Researcher: The target is a cupin type-2 domain-containing protein from Campylobacterales, possibly just one domain of it: MEKIVWQNDVFNGVTIAKLFDGPHSKEIRINLEKGAQMKEHKAPGAIMVQVLSGKVDFSVGNENVILGALDMITLEPNVMHALTALENSIVRLSLSKNDDVSRVFRVLKS

The starting design is a 76-residue minibinder: HHHRSRREIILEALKEALMEQFEDYGFFIFAIFESALENAERRGGGRRRREEIIEEMMDFAEDFYEDFEEAMEELQ

Backbone model:
């Protein structure tokens, strides 16, 4: 049994830390300083993004969703997204572990 | 070639280490660090903050630091 401490009060642009590598997911903490931006990009697998504290404007396609503390959004593989921190924010990023066929094709084409 | 900067060597090695550690997600993680670098430039933090971000990336990437130190010793 291992306790993972997510709290971190250091905010300087965008910072990340790998906190856990489990059987089903990798767990990453992202600290976003107010006004920090992450430009549009995508992940090759399903991800979950949870705001642990603060407030984030999360953009997918033509939609924006405001995520406050404890709110979470899920994204399918290859969905383009961007975000802006409206406040100093601590974000949990969960990277799913799976053997997706589309993921295999993308690797082979590279 | 022999004139490639130390920084370029570091960034290339970091990308490879992230691809090994995170597999398919490697480029996604690298993109997050690129966002960190872009935010540092926009805020006027400049070179010092960018160096700190690269150091954070090196700490984030498993086994990179040992390989980097070995490579840097060869350049000496």
């Amino acid at each position: 049994m291992e306790k993972i401490v997510w709290q971190n009060d250091v905010f300087n642009g965008v910072t990340i830390a790998k906190l856990f590598d489990g059987p089903h997911s990798k767990e990453i903490r992202i600290n976003l300083e107010k006004g920090a931006q992450m430009k549009e990009h995508k992940a090759p697998g399903a991800i979950m993004v949870q705001v642990l504290s603060g407030k984030v404007d999360f953009s997918v396609g033509n939609e924006n969703v405001i995520l406050g503390a404890l709110d979470m959004i899920t994204l399918e593989p290859n969905v383009m997204h961007a975000l802006t921190a409206l406040e100093n924010s601590i974000v949990r990023l969960s990277l799913s572990k799976n053997d997706d066929v589309s993921r295999v094709f993308r690797v082979l084409k590279s | 070639h022999h004139h490639r900067s130390r920084r370029e060597i570091i960034l290339e090695a970091l990308k490879e280490a992230l691809m090994e550690q995170f597999e398919d997600y490697g480029f996604f993680i690298f993109a997050i660090f690129e966002s960190a670098l872009e935010n540092a430039e926009r805020r006027g933090g400049g070179r010092r903050r960018r160096e700190e971000i690269i150091e954070e990336m090196m700490d984030f990437a498993e086994d990179f630091y040992e390989d980097f130190e070995e490579a840097m010793e060869e350049l000496q």

Where does it sit?

Modeller: Its two helices lie against the target's strands and loops. On helix 1, Y25 and F28 cover a patch around target A43 and L95, I32 and F33 meet target I16, and E38 and R43 form salt bridges with target K39 and E33. Helix 2 adds F60, against target I16, A17, K18 and I28. All structures and binding outcomes here are computed, and none has been tested by experiment.

Researcher: What does N39I/F60I do to the starting design?

Modeller: It is a predicted loss, and the variant cannot be placed reliably on the target. Binder N39 normally hydrogen-bonds to the backbone of target Q37, which an isoleucine side chain cannot do. Isoleucine also offers less surface than the F60 ring spreads across the target's strands. Either swap could be responsible, and the starting design remains the running best.

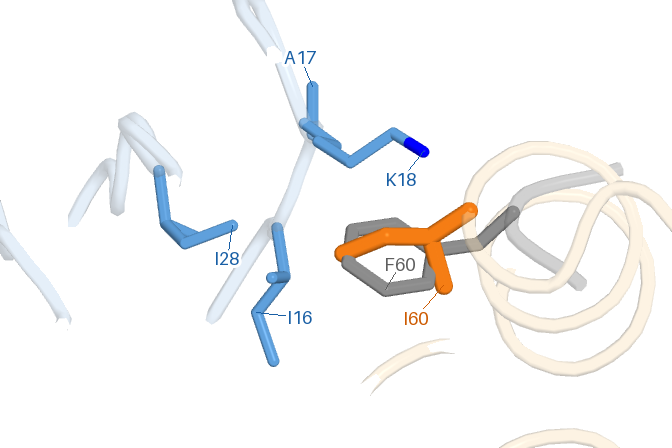
F60I near target I16, A17, K18 and I28, with the old side chain gray, the new one orange and target residues blue. These views use one predicted model apiece and draw its polar contacts as dashes; the description keeps to bonds found in a majority of the models.

Researcher: And Q21L/N39Y, both on helix 1?

Modeller: Predicted affinity is about unchanged, so neither is kept. The pose shifts. Binder position 21 trades a backbone hydrogen bond with target K26 for contact with target D100 and R103. Binder Y39 loses the bond to target Q37 but lies against target G13 and A36. Binder F22 leaves the target while L14 reaches target V107 and L108, so gains and losses may cancel.

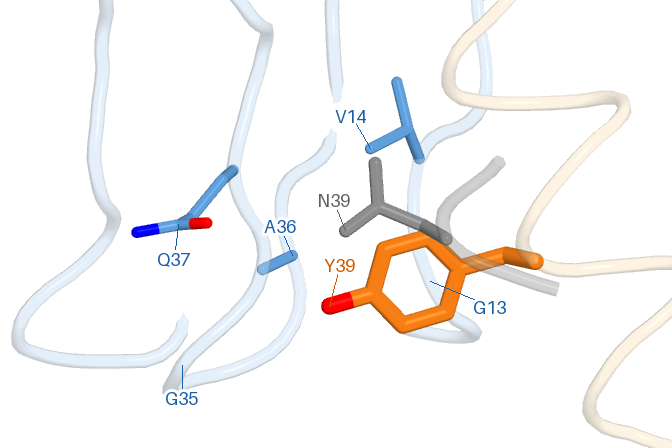
N39Y with target G13, V14, G35, A36 and Q37.

Researcher: What about L18V/E74M, one swap on each helix?

Modeller: That is predicted to improve binding, and it becomes the running best. Neither original residue has a steady contact. In a shifted pose, V18 touches target F105, and M74 settles against F105, L108 and K109 in a target helix. A flexible, nonpolar methionine plausibly suits that greasy surface better than glutamate, though the swaps are not separated. Binder Q21 also switches from target K26 to a hydrogen bond with target D99.

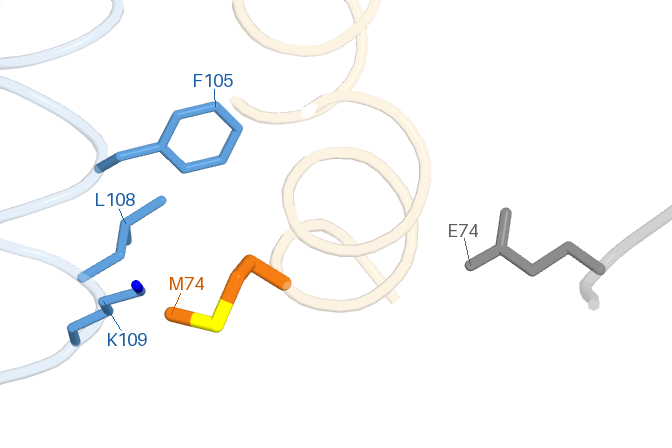
E74M with target F105, L108 and K109, the old binder laid onto the new pose.

Researcher: How does Y25F/R49L compare with that?

Modeller: It is a poorer predicted binder. Binder F25 keeps the tyrosine's contacts with target P44 and L95 and adds target K26. L49 rests on target N12, where arginine only grazes the target. Both swaps remove hydrogen-bonding groups, but the local contacts do not explain the drop. Farther away, binder V18 and A71 lose target F105, which may matter.

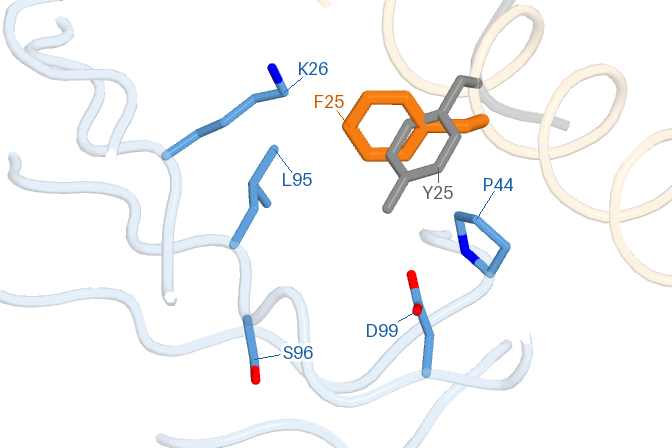
Y25F among target K26, P44, L95, S96 and D99.

Researcher: Take the binder's charged residues with E38K/D67E.

Modeller: Predicted affinity decreases. Reversing the charge at binder position 38 replaces a salt bridge to target K39 with two positive groups close together, the likelier cause. E67 behaves like the aspartate it replaces, pairing with target K26 while sitting near the like-charged target D21.

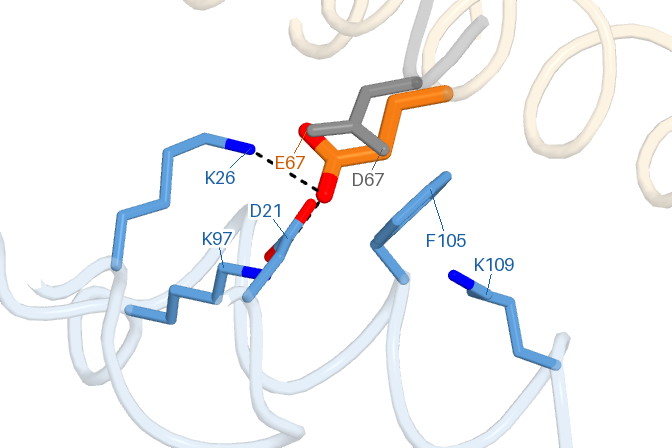
D67E with target D21, K26, K97, F105 and K109.

Researcher: What happens with F28R/N39K?

Modeller: A large predicted loss, with no dependable pose. In the running best, the binder's F28 ring fits against target H41, A43 and P44, and binder N39 sits by target G13, V14 and A36 while bonding to the Q37 backbone. Long, positively charged side chains probably suit these largely uncharged spots poorly.

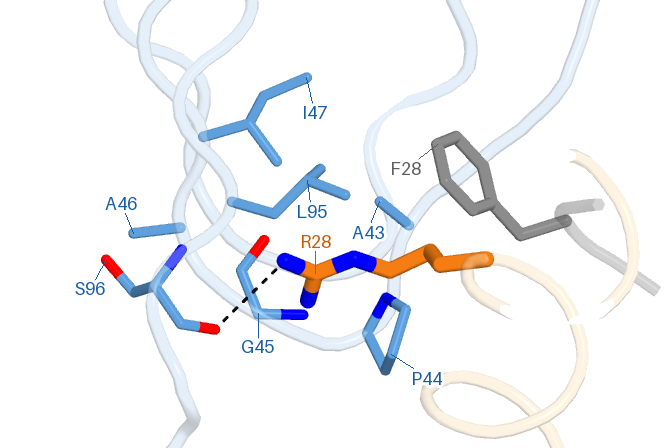
F28R beside target A43, P44, I47 and L95.

Researcher: And I32M/R42Y?

Modeller: The pair is computed to be unfavorable. Binder I32 touches target I16, M38 and H41, whereas methionine keeps M38 and reaches L93 instead. Binder R42 only brushes target Q37, and tyrosine finds no lasting partner. Elsewhere, the hydrogen bond from binder Q21 to target D99 disappears. The cost cannot be assigned to either swap.

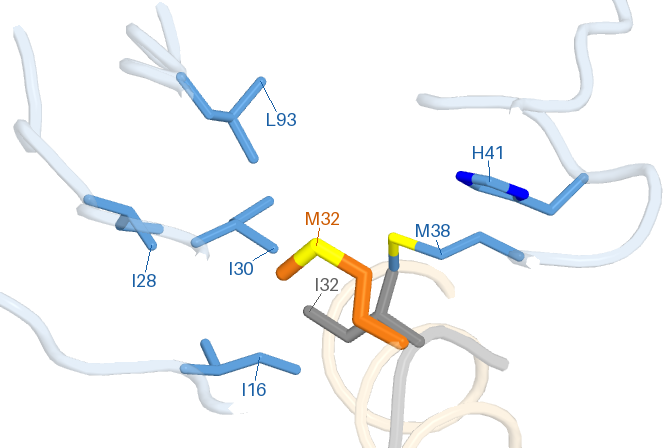
I32M surrounded by target I16, I28, I30, M38, H41 and L93.

Researcher: What does F28M/E38K give?

Modeller: It is predicted to impair binding severely, and no trustworthy pose emerges. The charge reversal facing target K39 is back, now with the binder's F28 ring removed too. Methionine is nonpolar, but it may lack the flat, rigid face that suits target H41, A43 and P44.

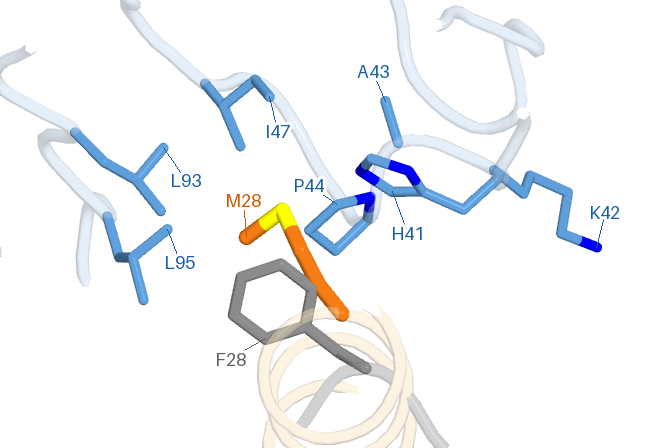
F28M with target H41, A43, P44, L93 and L95.

Researcher: How about F33W/M74V?

Modeller: Predicted affinity decreases. Binder W33 still meets target I16, as phenylalanine does, but V74 has no steady contact, apparently too short to reach target F105, L108 and K109. The pose shifts, and starting contacts return, including binder F22 with target K26 and I28. This suggests that M74 helps hold the binder against the target helix, although W33 may contribute to the change.

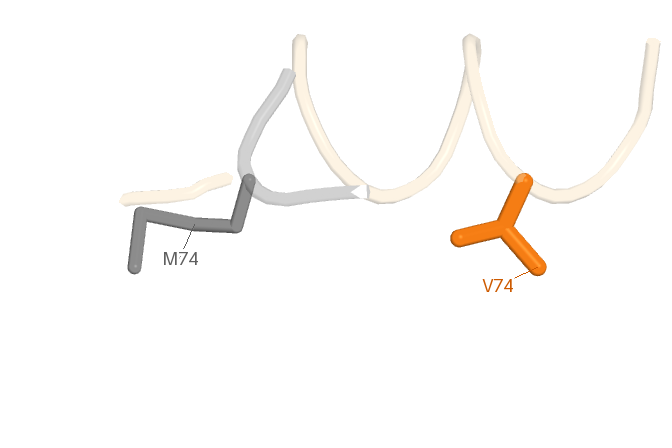
M74V, with the old binder laid onto the new pose and no target residue close enough to draw.

Researcher: Suppose the swaps are F28M/A71L.

Modeller: That is a much poorer predicted binder, whose placement is uncertain. Besides losing the ring at binder position 28, it enlarges A71, which already touches target F105. Leucine might crowd that contact, but with F28M present its own effect is unknown.

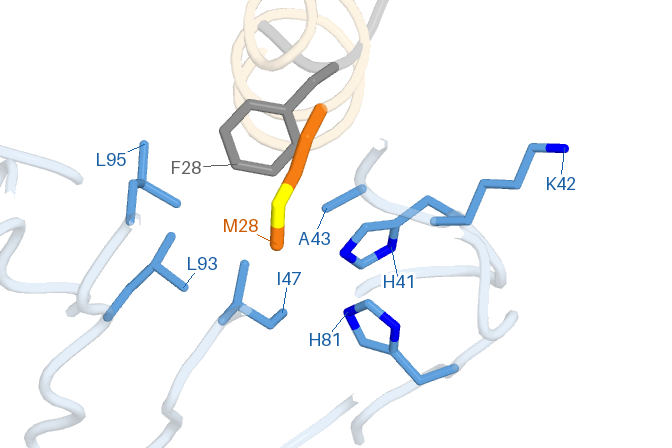
F28M near target H41, K42, A43, I47, H81, L93 and L95.

Researcher: And two tyrosines, Q21Y/A36Y?

Modeller: They are computed to be strongly unfavorable, leaving no reliable pose to inspect. In the running best, binder Q21 hydrogen-bonds to target D99 and touches V101, while the binder's small A36 sits against target V14. A tyrosine may not fit where alanine already makes contact, though this variant alone cannot tell the swaps apart.

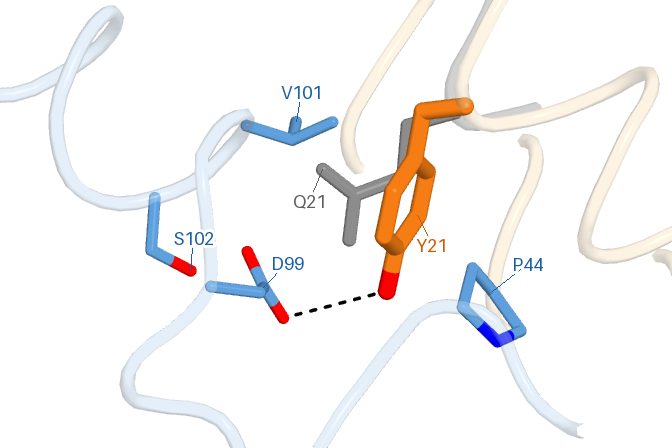
Q21Y with target P44, D99, V101 and S102.

Researcher: What comes of F28W/A71V?

Modeller: Predicted affinity decreases sharply, and the binder's position is unresolved. Tryptophan keeps an aromatic ring by target H41, A43 and P44 but is bulkier, and valine adds a branch facing target F105. Crowding at either place is plausible, so aromatic character at binder position 28 is no guarantee.

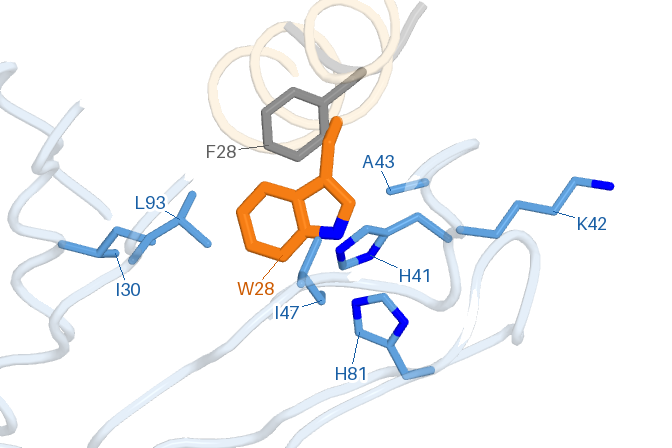
F28W among target I30, H41, A43, I47, H81 and L93.

Researcher: What about combining Q21Y/I32M?

Modeller: It is a predicted gain and the new running best. Binder Y21 gives up glutamine's hydrogen bond but lays its ring against target P44, D99 and V101, and that broader surface may compensate. M32 keeps target I16 and M38 and releases H41, which binder A31 now touches. Both swaps appear in earlier predicted losses, so their partners there, A36Y and R42Y, become more suspect, unless these two only work together.

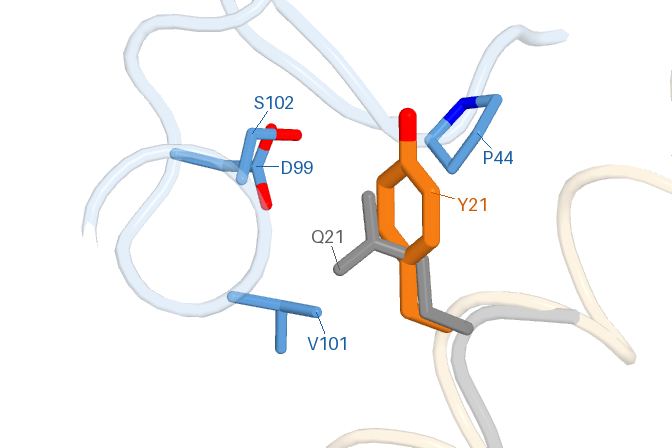
Q21Y beside target P44, D99, V101 and S102.

Researcher: From there, what does D24E/F64A do?

Modeller: Predicted affinity increases greatly, and both are carried into the running best. The contacts do not explain why. Binder D24 skims target P44 and N78, and E24 skims only P44. Position 64 has no steady target contact before or after, and binder Y25 even loses a hydrogen bond to target K26. Glutamate and alanine both favor helices, so an effect on the binder's own fold is possible, but that is conjecture.

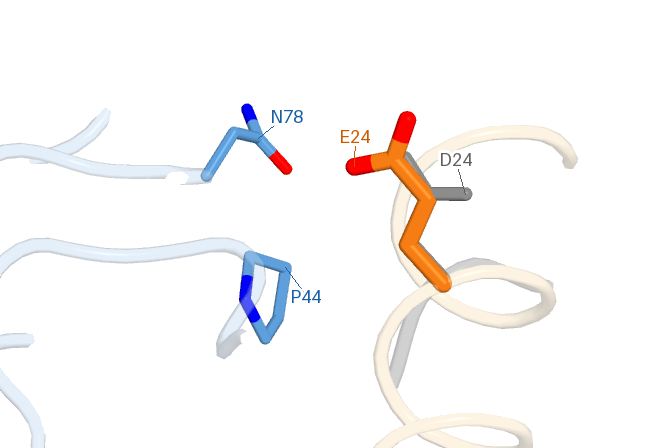
D24E with target P44 and N78.

Researcher: And Y25E/F28M?

Modeller: That is a large predicted loss, without a credible pose. Binder Y25 covers target K26, P44 and L95, and F28, one helical turn along, covers target H41, A43, P44 and L93. Removing both rings and putting a charge on this mostly nonpolar patch probably undermines the center of the interface.

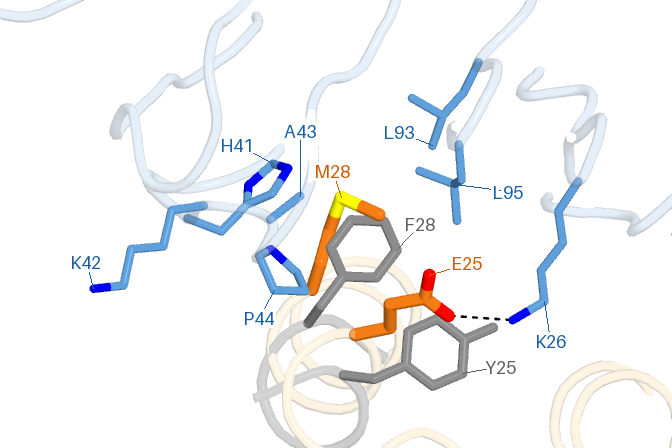
Y25E and F28M with target K26, H41, A43, P44, L93 and L95.

Researcher: How does E24K/R43H fare?

Modeller: It is predicted to impair binding greatly. Binder R43 touches target G13, forms a salt bridge with target E33 and hydrogen-bonds to the backbone of target K34. Histidine, shorter and mostly neutral, keeps only simple contact with E33. Binder K24 makes firmer contact with target P44, so the lost arginine bonds are the more visible explanation, though the charge reversal could also count.

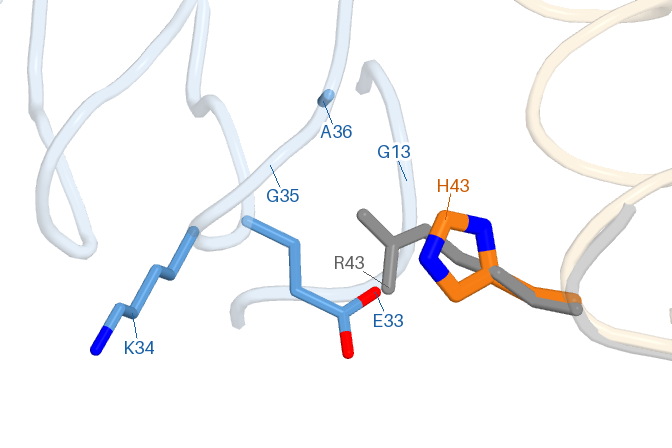
R43H next to target G13, E33, K34, G35 and A36.

Researcher: What of the binder swaps A36I/N39Q?

Modeller: They give a poorer predicted binder, despite added local contact. Binder I36 reaches target I16 as well as V14, and Q39 keeps asparagine's neighbors and its bond to the target Q37 backbone. However, binder F28 loses target L93, A31 loses target H41, and Y21 trades target D99 for S96 and K97. The extra bulk may nudge helix 1 out of its fit.

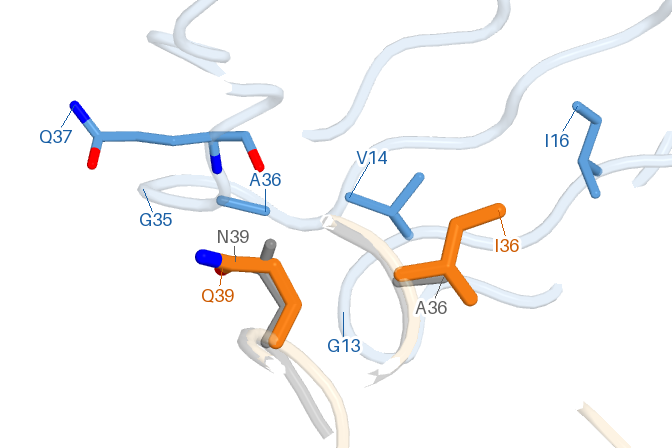
A36I and N39Q with target G13, V14, I16, A36 and Q37.

Researcher: And E24D/E38Y?

Modeller: The pair is computed to be highly unfavorable. Binder Y38 still lies against target K39 but cannot form the salt bridge. Binder D24 rests on target P44, yet it undoes half of the earlier large predicted gain. Either swap could account for the decline.

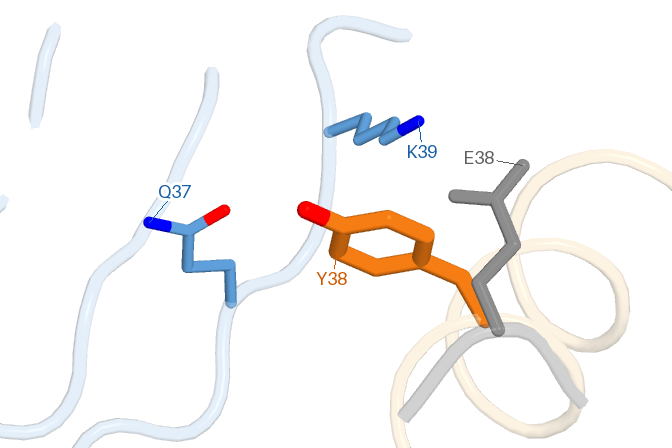
E38Y with target Q37 and K39.

Researcher: What does F33A/R43S do?

Modeller: Predicted affinity decreases steeply. Binder A33 no longer reaches target I16, and S43 merely grazes target N12, G13 and E33, without arginine's salt bridge or backbone bond. Binder M32 also loses target M38, and S35 loses its bond to the target K39 backbone. Shortening both side chains seems to loosen this stretch of helix 1.

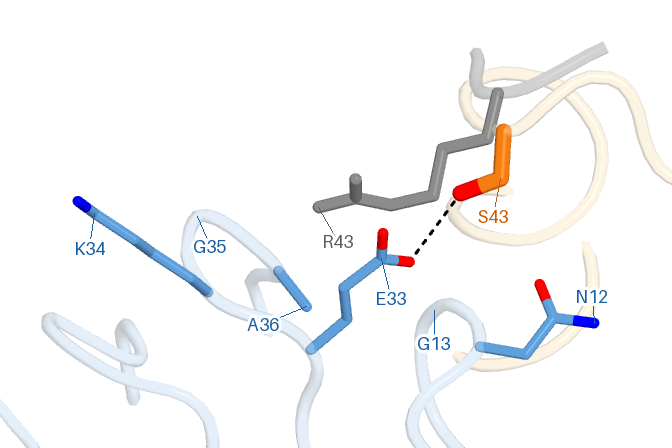
R43S with target N12, G13, E33, K34, G35 and A36.

Researcher: Which design is best overall?

Modeller: The one carrying L18V/Q21Y/D24E/I32M/F64A/E74M. It is a far better predicted binder than the start, with a confidently modelled interface: HHHRSRREIILEALKEAVMEYFEEYGFFIFAMFESALENAERRGGGRRRREEIIEEMMDFAEDAYEDFEEAMEMLQ

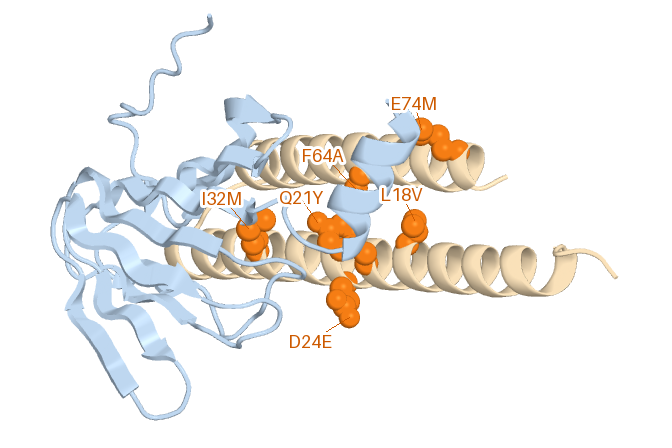
The final complex, with the target pale blue, the binder pale orange and side chains that differ from the start as orange spheres.

Researcher: So what does this target want from a binder?

Modeller: The predictions favor a nonpolar center with matched charges around it, bearing in mind that every swap comes with a partner. On helix 1, that means rings at 21, 25 and 28 around target P44, especially phenylalanine at 28, with M32 and F33 covering target I16. On helix 2, F60 lies across the strands, and a long nonpolar side chain at 74 reaches target F105 and L108, beside a small A71.

For polar contacts, they favor binder E38 opposite target K39 and binder R43 opposite target E33. Binder N39 and R49 hydrogen-bond to the target backbone, while D63, D67 and E70 pair with target K18, K26 and K109. They also favor the binder's E24/A64 combination, for reasons the contacts leave open.

The predictions argue against replacing binder F28, putting charge into the central patch, removing the charges at 38 and 43, shortening 74, or enlarging the alanines at 36 and 71.